# Mutating a nanobody against MED26

The target is subunit 26 of Mediator (MED26), the complex that helps regulate transcription by RNA polymerase II. The sequence comes from Obtectomera and may represent a single domain.

Target sequence: MSNNAHELSNRLLNALDNNYNVVDMHTVNEIISVLERINITKELLETTRLGKHVNELRRKTTDPTLARRAKVLVKRWRDLVIPSVASPGHTGTMIN

The binder is a 112-residue nanobody, numbered sequentially rather than by an antibody scheme.

Starting sequence: EVQLVESGGGLVQAGGSLRLSCVASGITGPSEYQAWYRQPPGNERDWVATIEGGSLKYADSVKGRFTVSRDNAKNTLYLQMNSLEPEDTATYYCWDFEWFIWGQGTLVTVSS

Structure prediction before any mutation:
């Protein structure tokens, strides 16, 4: 999993230029499709910087379908990284 | 090792004002793409305001009352909250789109 997510990040960046403009739309769409299907961990999201990369893609792309897909991923991942202490009862169940 | 640290929350009477701050802790570059969210007791986090470069956006419920701003020299995000009402009671969180991290939150309680 970890090697796969880092490879996905590198492939995504190689399909973009330095300003996050799409150079290879086929590869971008392929990578986004994989990201939509996997359950990326909080740790992998942080170490790969995929959140930043996908959010910049959302902001820069002129393709409205790609922008919408990227927006959904960004929202999903933003919610994924919410610290667990916001609901103290959750940790109380496992801590004795 | 980058953390966001909110401050400025507290107890305030309805009609009052507060200014919240969010400063990066640790090593972080300037960020011009940040947001404020709030979580009322027992509810989900709701979007409040976003600063995106030179663009400001606000939730309808806070337009005209809240102002988001940044001091880039201090790497600090602000939320000026005026005309506060009990419905604004929540823990307020800052969010950074560059680093994909949340702050720890600062509690705002508005009493009638």
């Amino acid at each position: 999993m970890s090697n796969n997510a880092h490879e996905l990040s590198n492939r995504l960046l190689n399909a973009l230029d330095n300003n996050y403009n799409v150079v290879d739309m086929h590869t971008v769409n392929e990578i986004i499709s994989v990201l939509e299907r996997i359950n990326i961990t909080k740790e992998l999201l942080e170490t790969t910087r995929l959140g930043k990369h996908v959010n910049e893609l959302r902001r820069k792309t002129t393709d409205p379908t790609l922008a919408r897909r990227a927006k959904v991923l960004v929202k999903r991942w933003r919610d994924l990284v919410i610290p667990s202490v916001a609901s103290p009862g959750h940790t109380g169940t496992m801590i004795n | 090792e980058v953390q966001l640290v909110e401050s400025g929350g507290g107890l305030v009477q309805a009609g009052g004002s507060l200014r919240l701050s969010c400063v990066a802790s640790g090593i972080t570059g300037p960020s011009e793409y940040q947001a404020w969210y709030r979580q009322p007791p027992g509810n989900e986090r709701d979007w409040v305001a976003t600063i995106e470069g030179g663009s400001l956006k606000y939730a309808d419920s806070v337009k005209g009352r809240f102002t988001v701003s940044r001091d880039n020299a201090k790497n600090t995000l602000y939320l000026q909250m005026n005309s506060l009402e009990p419905e604004d009671t929540a823990t307020y969180y800052c969010w950074d789109f560059e680093w994909f991290i949340w702050g720890q939150g600062t509690l705002v309680t508005v009493s009638s």

The site is largely helical, taking in target residues E46, G51, K52, N55, E56, R58, R59, V74, W77, R78 and V81, along with loop residues such as R49, I82 and P83. All structures and binding effects here come from computation, not measurement. Each design mutates the baseline, the best nanobody so far, and is compared with it.

## CDR3 and the helical face

W99→Q replaces a CDR3 tryptophan that lies against target R49. The thing to know about this mutation is that it is predicted to weaken the interaction. Q99 makes a backbone hydrogen bond with R49, and the nanobody sits differently. The broad ring probably offers the arginine a surface that glutamine cannot match.

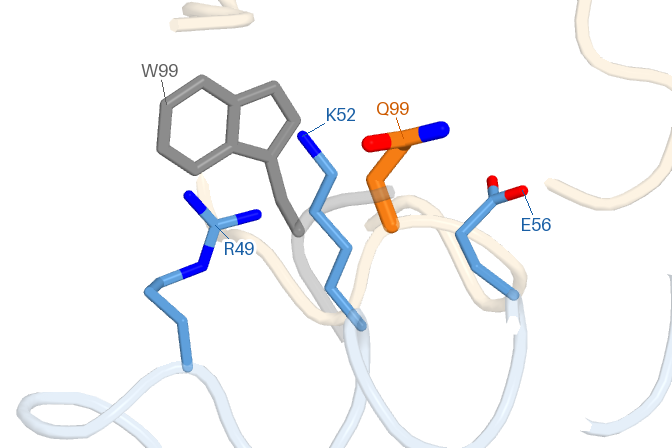
W99→Q beside target R49, K52 and E56, with the old side chain gray, the new one orange and target residues blue. In every panel, a dashed line is a polar contact in that particular model; some don't hold up in repeat predictions, and the text doesn't count them.

W99→R/F100→R changes the same tryptophan and its neighbor, which rests on target G51, V74 and W77. Versus the baseline, this variant is probably a much weaker binder. No reliable pose emerges. Trading two rings for positive charges near target R49 and K52 plausibly costs packing and adds repulsion.

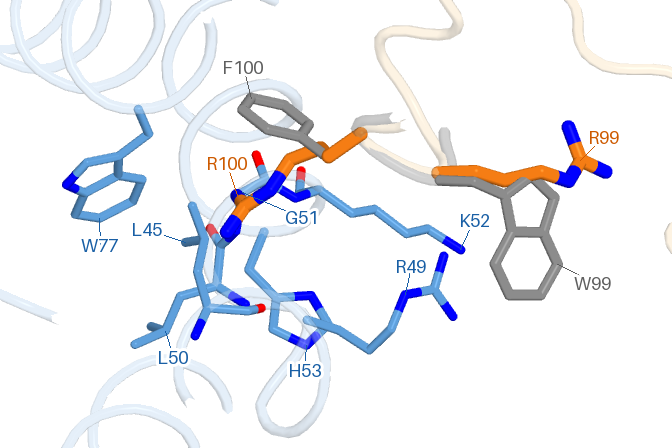
W99→R/F100→R laid onto the baseline pose, near target R49, G51, K52 and W77.

Y33→F/F100→Y removes a hydroxyl from the CDR1 ring touching target R59 and adds one to the ring at G51, V74 and W77. Per the model, the pair probably impairs recognition. F33 still meets R59. Y100 hydrogen-bonds to the G51 backbone and keeps G51 and W77 packing, but exchanges V74 for R78. The hydroxyl may displace the ring, though either mutation could be responsible.

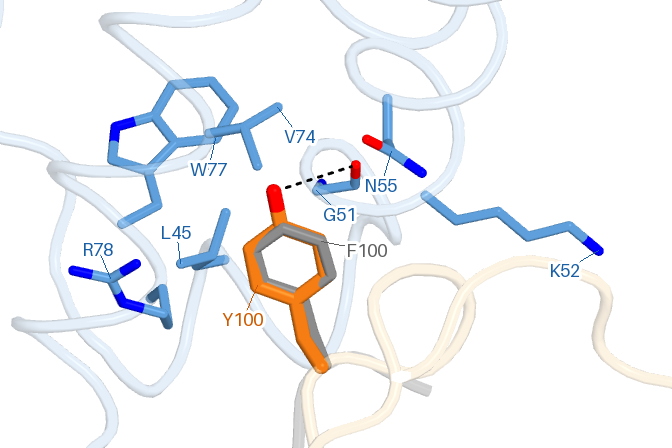
F100→Y among target G51, V74, W77 and R78.

E98→H alters a glutamate that forms salt bridges with target R49 and K52, lies along K52 and makes a backbone hydrogen bond with R49. Bottom line: far poorer predicted binding. The complex cannot be placed with confidence. Histidine is bulkier and mostly neutral, so it likely suits this basic patch less well than an acid.

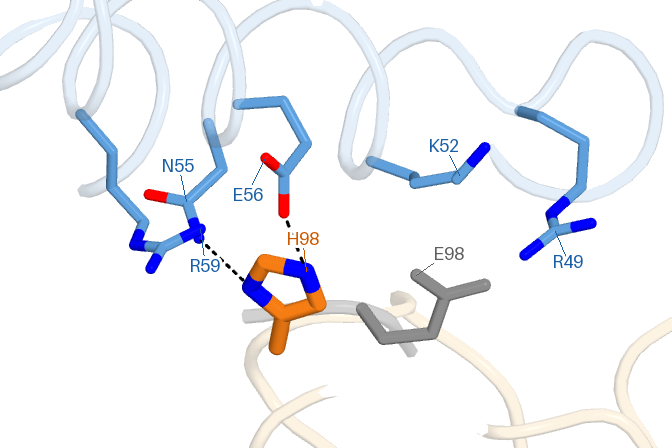
E98→H near target R49, K52 and N55.

F100→R, now alone, replaces the ring contacting target G51, V74 and W77. The thing to know is that it greatly weakens the modelled interaction. The pose is unresolved, so this mutation suffices to upset the design even with W99 present. A largely nonpolar patch probably cannot compensate for burying a charge.

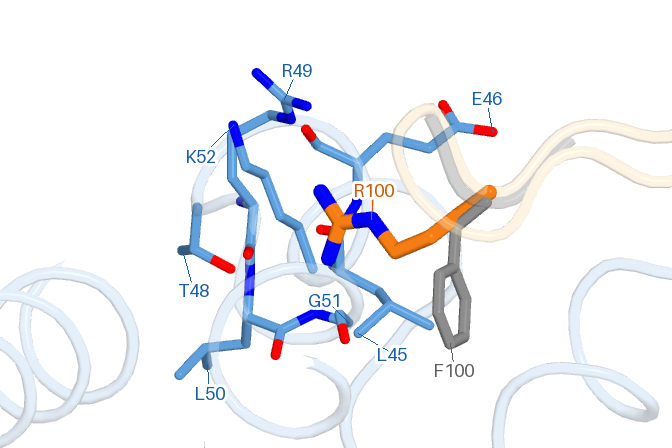
F100→R laid onto the baseline pose, near target R49, G51 and K52.

F100→V puts a smaller hydrophobic residue in place of that ring at target G51, V74 and W77. Versus the baseline, it is probably the weaker binder. The loss is milder than with arginine, although the pose is again uncertain. Valine has compatible chemistry but may be too short to span the patch.

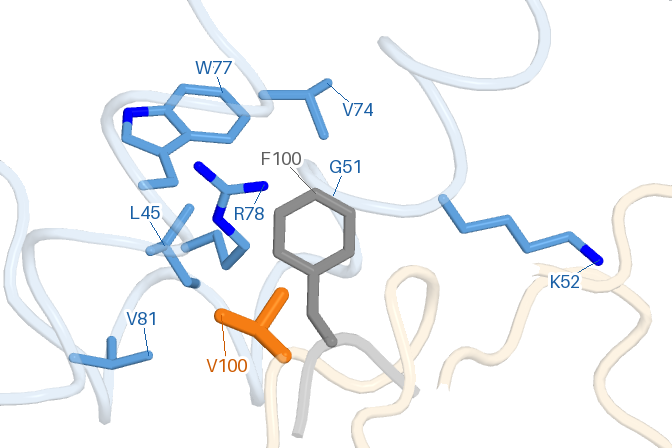
F100→V among target G51, V74 and W77.

F97→Y/F100→S changes a ring that only grazes target K52 and N55, together with the ring at G51, V74 and W77. Per the model, the pair probably impairs recognition severely. No dependable arrangement appears. Small, polar serine would leave the nonpolar patch uncovered, but its effect cannot be separated from that of Y97.

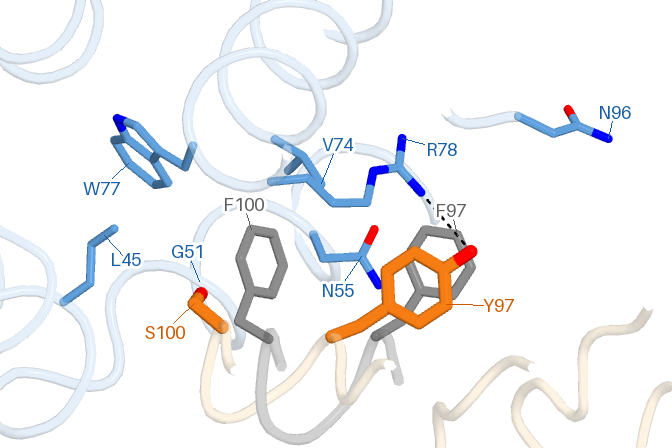
F97→Y/F100→S near target G51, N55, V74 and W77.

## CDR1, CDR2 and the charged edge

P30→E/G53→Y changes a CDR1 proline and a CDR2 glycine, neither in steady contact with the target. Bottom line: improved predicted binding, and this design becomes the baseline. Y53 hydrogen-bonds to target E56 and lies against E56 and R59, while E30 makes no lasting contact.

The pose shifts as well. Binder V2 gains a backbone hydrogen bond with target E46, F100 reaches N55, and E98 loses its salt bridges to R49 and K52. The added tyrosine surface is a plausible source of the gain, though the pair is not separated here.

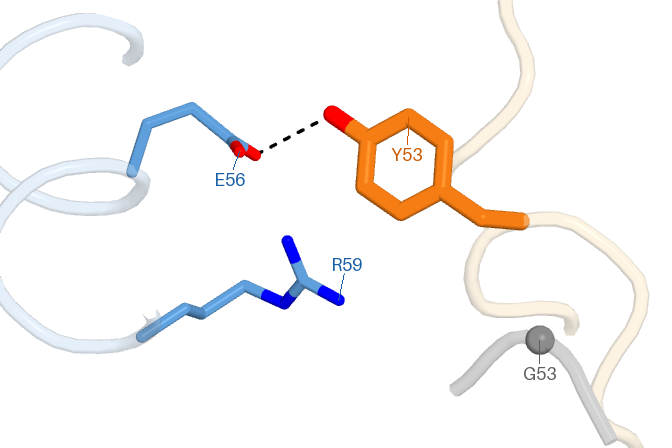
G53→Y beside target E56 and R59.

Y53→F/F100→H removes the hydroxyl from the ring at target E56 and R59, and replaces the ring now touching G51, N55, V74 and W77. The thing to know is that the pair is predicted to weaken the interaction sharply. The pose becomes unreliable. F53 cannot make the hydrogen bond, and H100 is smaller and more polar than phenylalanine, so both may contribute.

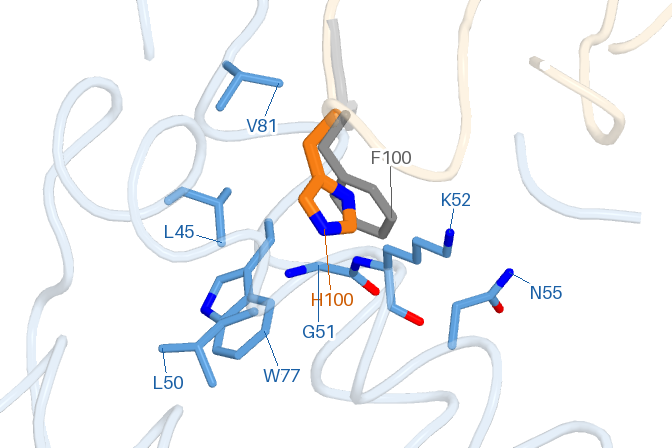
F100→H laid onto the baseline pose, near target G51, N55 and W77.

G54→E adds an acid at a CDR2 position with no persistent target contact. Versus the baseline, it is probably an equally good binder, and it is not carried forward. E54 finds no partner, which may explain the indifference. Binder Y53 stops packing against target E56 without evident cost.

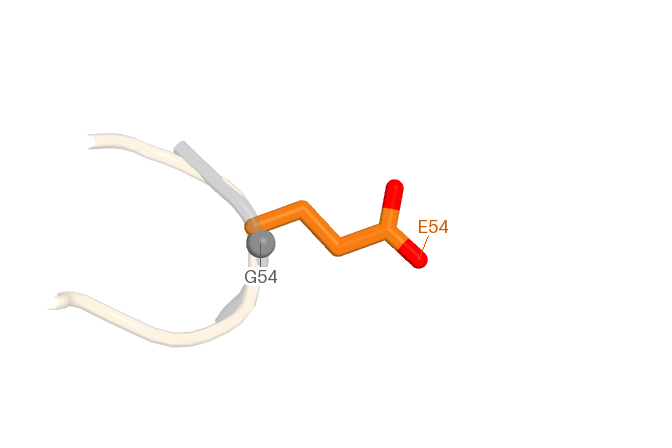
G54→E, with no target residue close enough to be drawn.

E32→L/F97→Y changes a CDR1 acid with no steady contact and a CDR3 ring that brushes target G51, K52 and N55. Per the model, recognition is probably much impaired. L32 stays clear of the target, while Y97 meets I82 in a shifted pose. Binder V2 loses its hydrogen bond with target E46, and Y33 loses both a hydrogen bond to R58 and its packing on R59. Either mutation might reshape the loops enough to cause this.

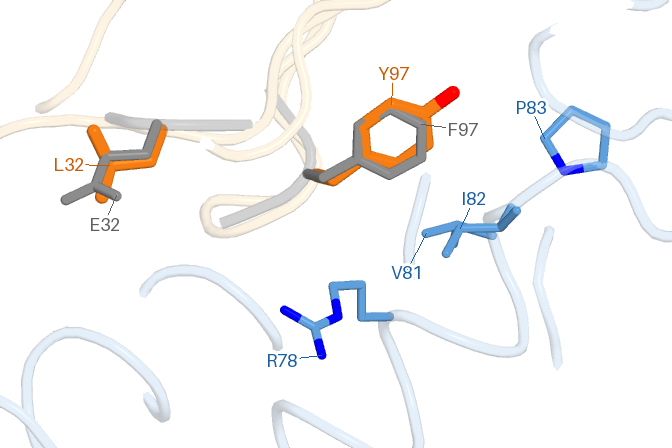
E32→L/F97→Y with the old binder laid onto the new pose, near target R78, V81, I82 and P83.

E52→Q neutralizes a CDR2 glutamate that rests against target R59 and forms a salt bridge with it. Bottom line: much poorer binding is expected. No convincing pose is found. Glutamine has nearly the same size and shape, which points to the negative charge as the feature that matters.

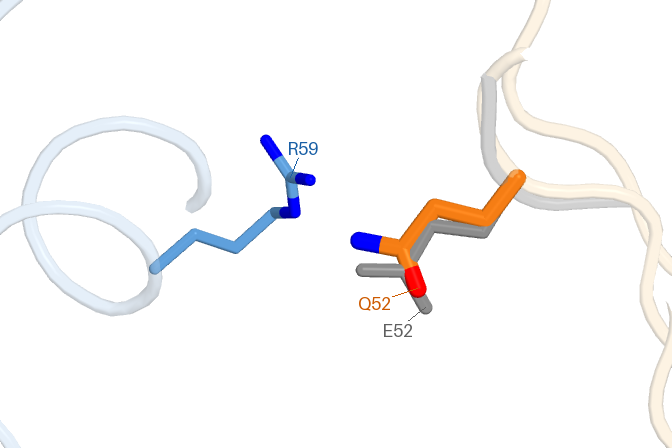
E52→Q laid onto the baseline pose, beside target R59.

S31→P replaces a CDR1 serine that has no steady target contact. The thing to know is that it strengthens the predicted interaction, so it joins the baseline. P31 makes no steady contact either, and the contacts do not explain the gain. Proline restricts the backbone and may hold CDR1 in a useful shape.

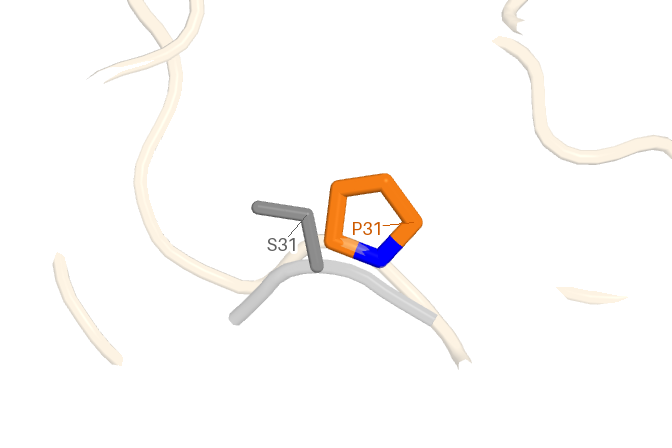
S31→P, with no target residue near enough to be shown.

## The CDR2 and CDR3 surfaces

K57→S/F97→M changes two residues at the fringe of contact: K57 near target N96, and F97 near G51, K52, N55 and I95. Versus the baseline, this is probably a far weaker binder. S57 has no stable contact, while M97 settles against target N55 and V74. Binder E52 gains a salt bridge with R58 and F100 reaches R78, but Y33 loses its hold on R58 and R59. The new contacts apparently fail to offset that loss, and neither mutation can be singled out.

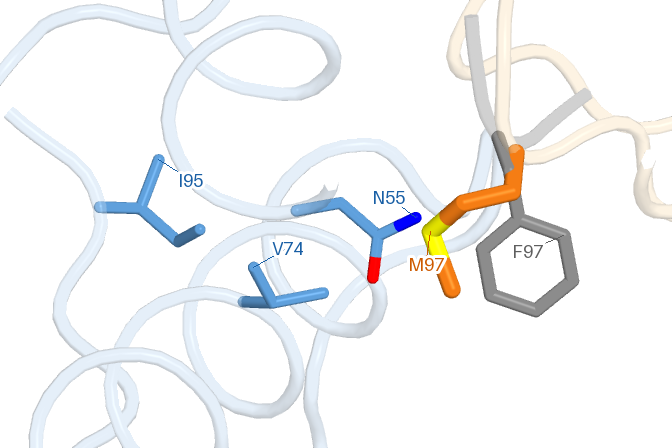
F97→M near target N55, V74 and I95.

W99→R/F100→R returns on the current baseline, where W99 touches target E46 and R49, and F100 touches G51, N55, V74 and W77. Per the model, it probably damages recognition heavily. The pose is again indeterminate. The CDR1 and CDR2 mutations do not seem to make these rings dispensable.

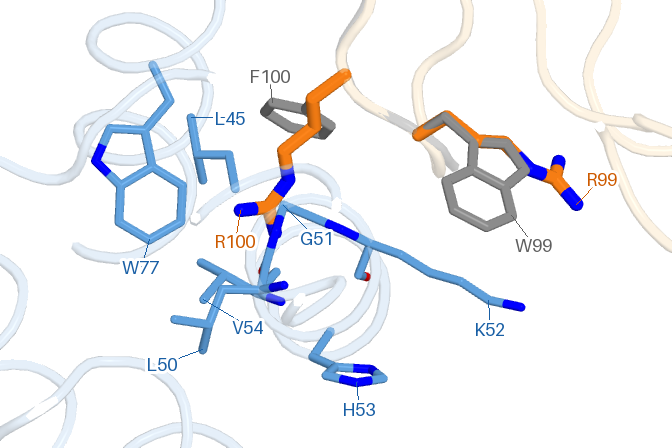
W99→R/F100→R laid onto the baseline pose, near target G51, K52 and W77.

F100→W enlarges the ring that sits on target G51, N55, V74 and W77. Bottom line: much poorer computed binding. W100 keeps G51, N55 and V74 and adds K52 and V81, but loses W77. The pose shifts, with binder Y33 gaining a hydrogen bond to N55 and Y53 no longer packing on E56. The indole is probably too large to sit as phenylalanine does.

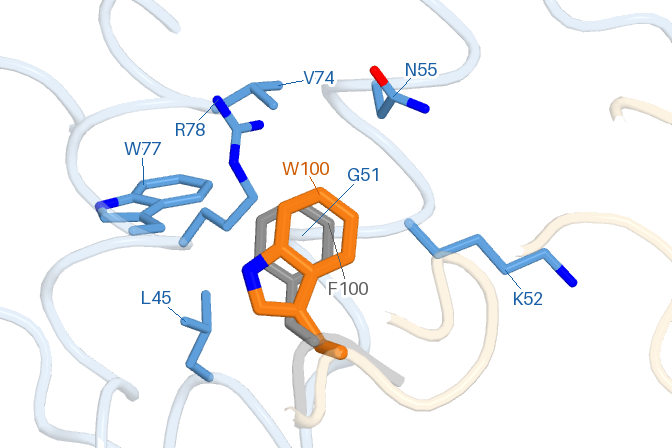
F100→W among target G51, K52, N55, V74 and W77.

Y53→N replaces the tyrosine that hydrogen-bonds to target E56 and lies against E56 and R59. The thing to know is that it is expected to weaken the interaction greatly. N53 only skims R59, and the pose shifts, bringing binder F100 against R78. Asparagine can form hydrogen bonds but likely lacks the reach and flat surface needed here. This supports a role for Y53 in the earlier gain.

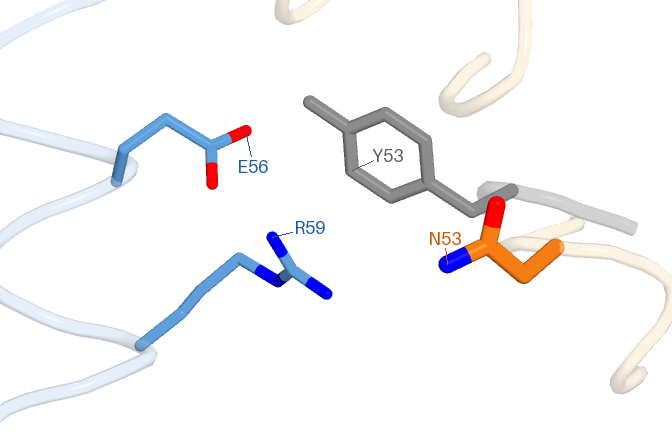
Y53→N beside target E56 and R59.

Y33→G/K57→I removes the side chain that hydrogen-bonds to target R58 and rests on R59, and changes the lysine grazing N96. Versus the baseline, this is probably the weaker binder. Neither new residue holds a contact. Binder E52 switches its salt bridge from R59 to R58, while E32 pairs with target K52 but also approaches the like-charged E56. Losing the ring may let these charges rearrange, though I57 could contribute.

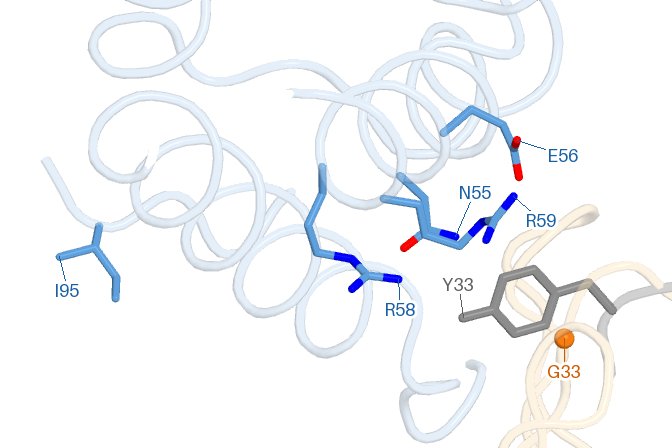
Y33→G near target N55, E56, R58 and R59.

W99→K/F100→R puts positive charges in place of the rings at target E46 and R49 and at G51, N55, V74 and W77. Per the model, recognition probably suffers severely. No trustworthy pose results. F100→R alone was already damaging on the starting design, so this says little about lysine at 99.

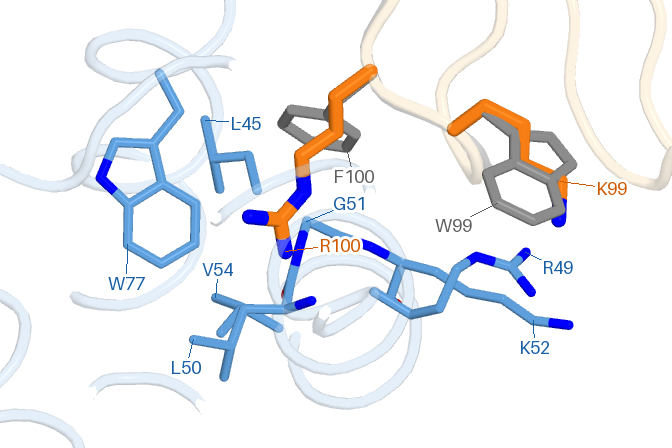
W99→K/F100→R laid onto the baseline pose, near target R49, G51, K52 and W77.

## The whole interface

The best design carries P30→E/S31→P/G53→Y. It is predicted to bind far better than the starting nanobody, with moderate confidence in its modelled interface.

Final sequence: EVQLVESGGGLVQAGGSLRLSCVASGITGEPEYQAWYRQPPGNERDWVATIEYGSLKYADSVKGRFTVSRDNAKNTLYLQMNSLEPEDTATYYCWDFEWFIWGQGTLVTVSS

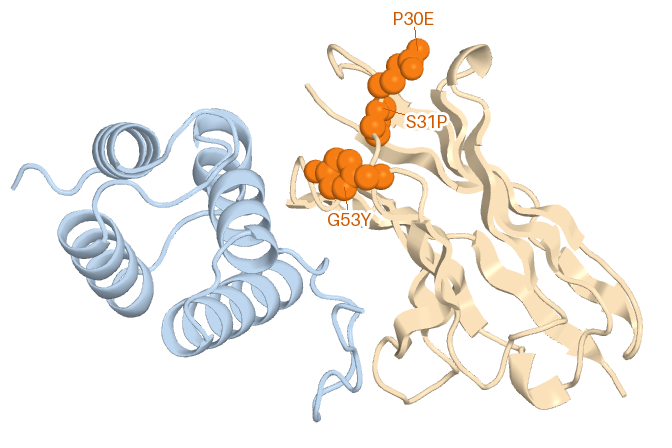
The final complex, with the target pale blue, the binder pale orange and side chains that differ from the start as orange spheres.

The predictions favor phenylalanine at binder position 100, covering target G51, N55, V74 and W77. Smaller, larger and charged replacements each fare worse. Beside it they favor tryptophan at 99 against E46 and R49, and glutamate at 98, which has a salt bridge to K52 in the final model. Binder W95, W102, Y37 and R45 cover the target stretch from R78 to P83, but their preferences are untested.

Around target E56, R58 and R59, the predictions favor a negative charge at binder 52 and tyrosine at 53, offering both a ring and a hydrogen bond. Tyrosine at 33 and phenylalanine at 97 look worth keeping, although they change only in paired mutations. Proline at 31 helps without steady contact, position 54 tolerates glutamate, and the contribution of E30 is unknown.

The changes to avoid, on these predictions, are replacing the CDR3 rings with positive charges, removing the acids that face the target's basic residues, and gaining new contacts at the expense of the aromatic packing on W77 and R59.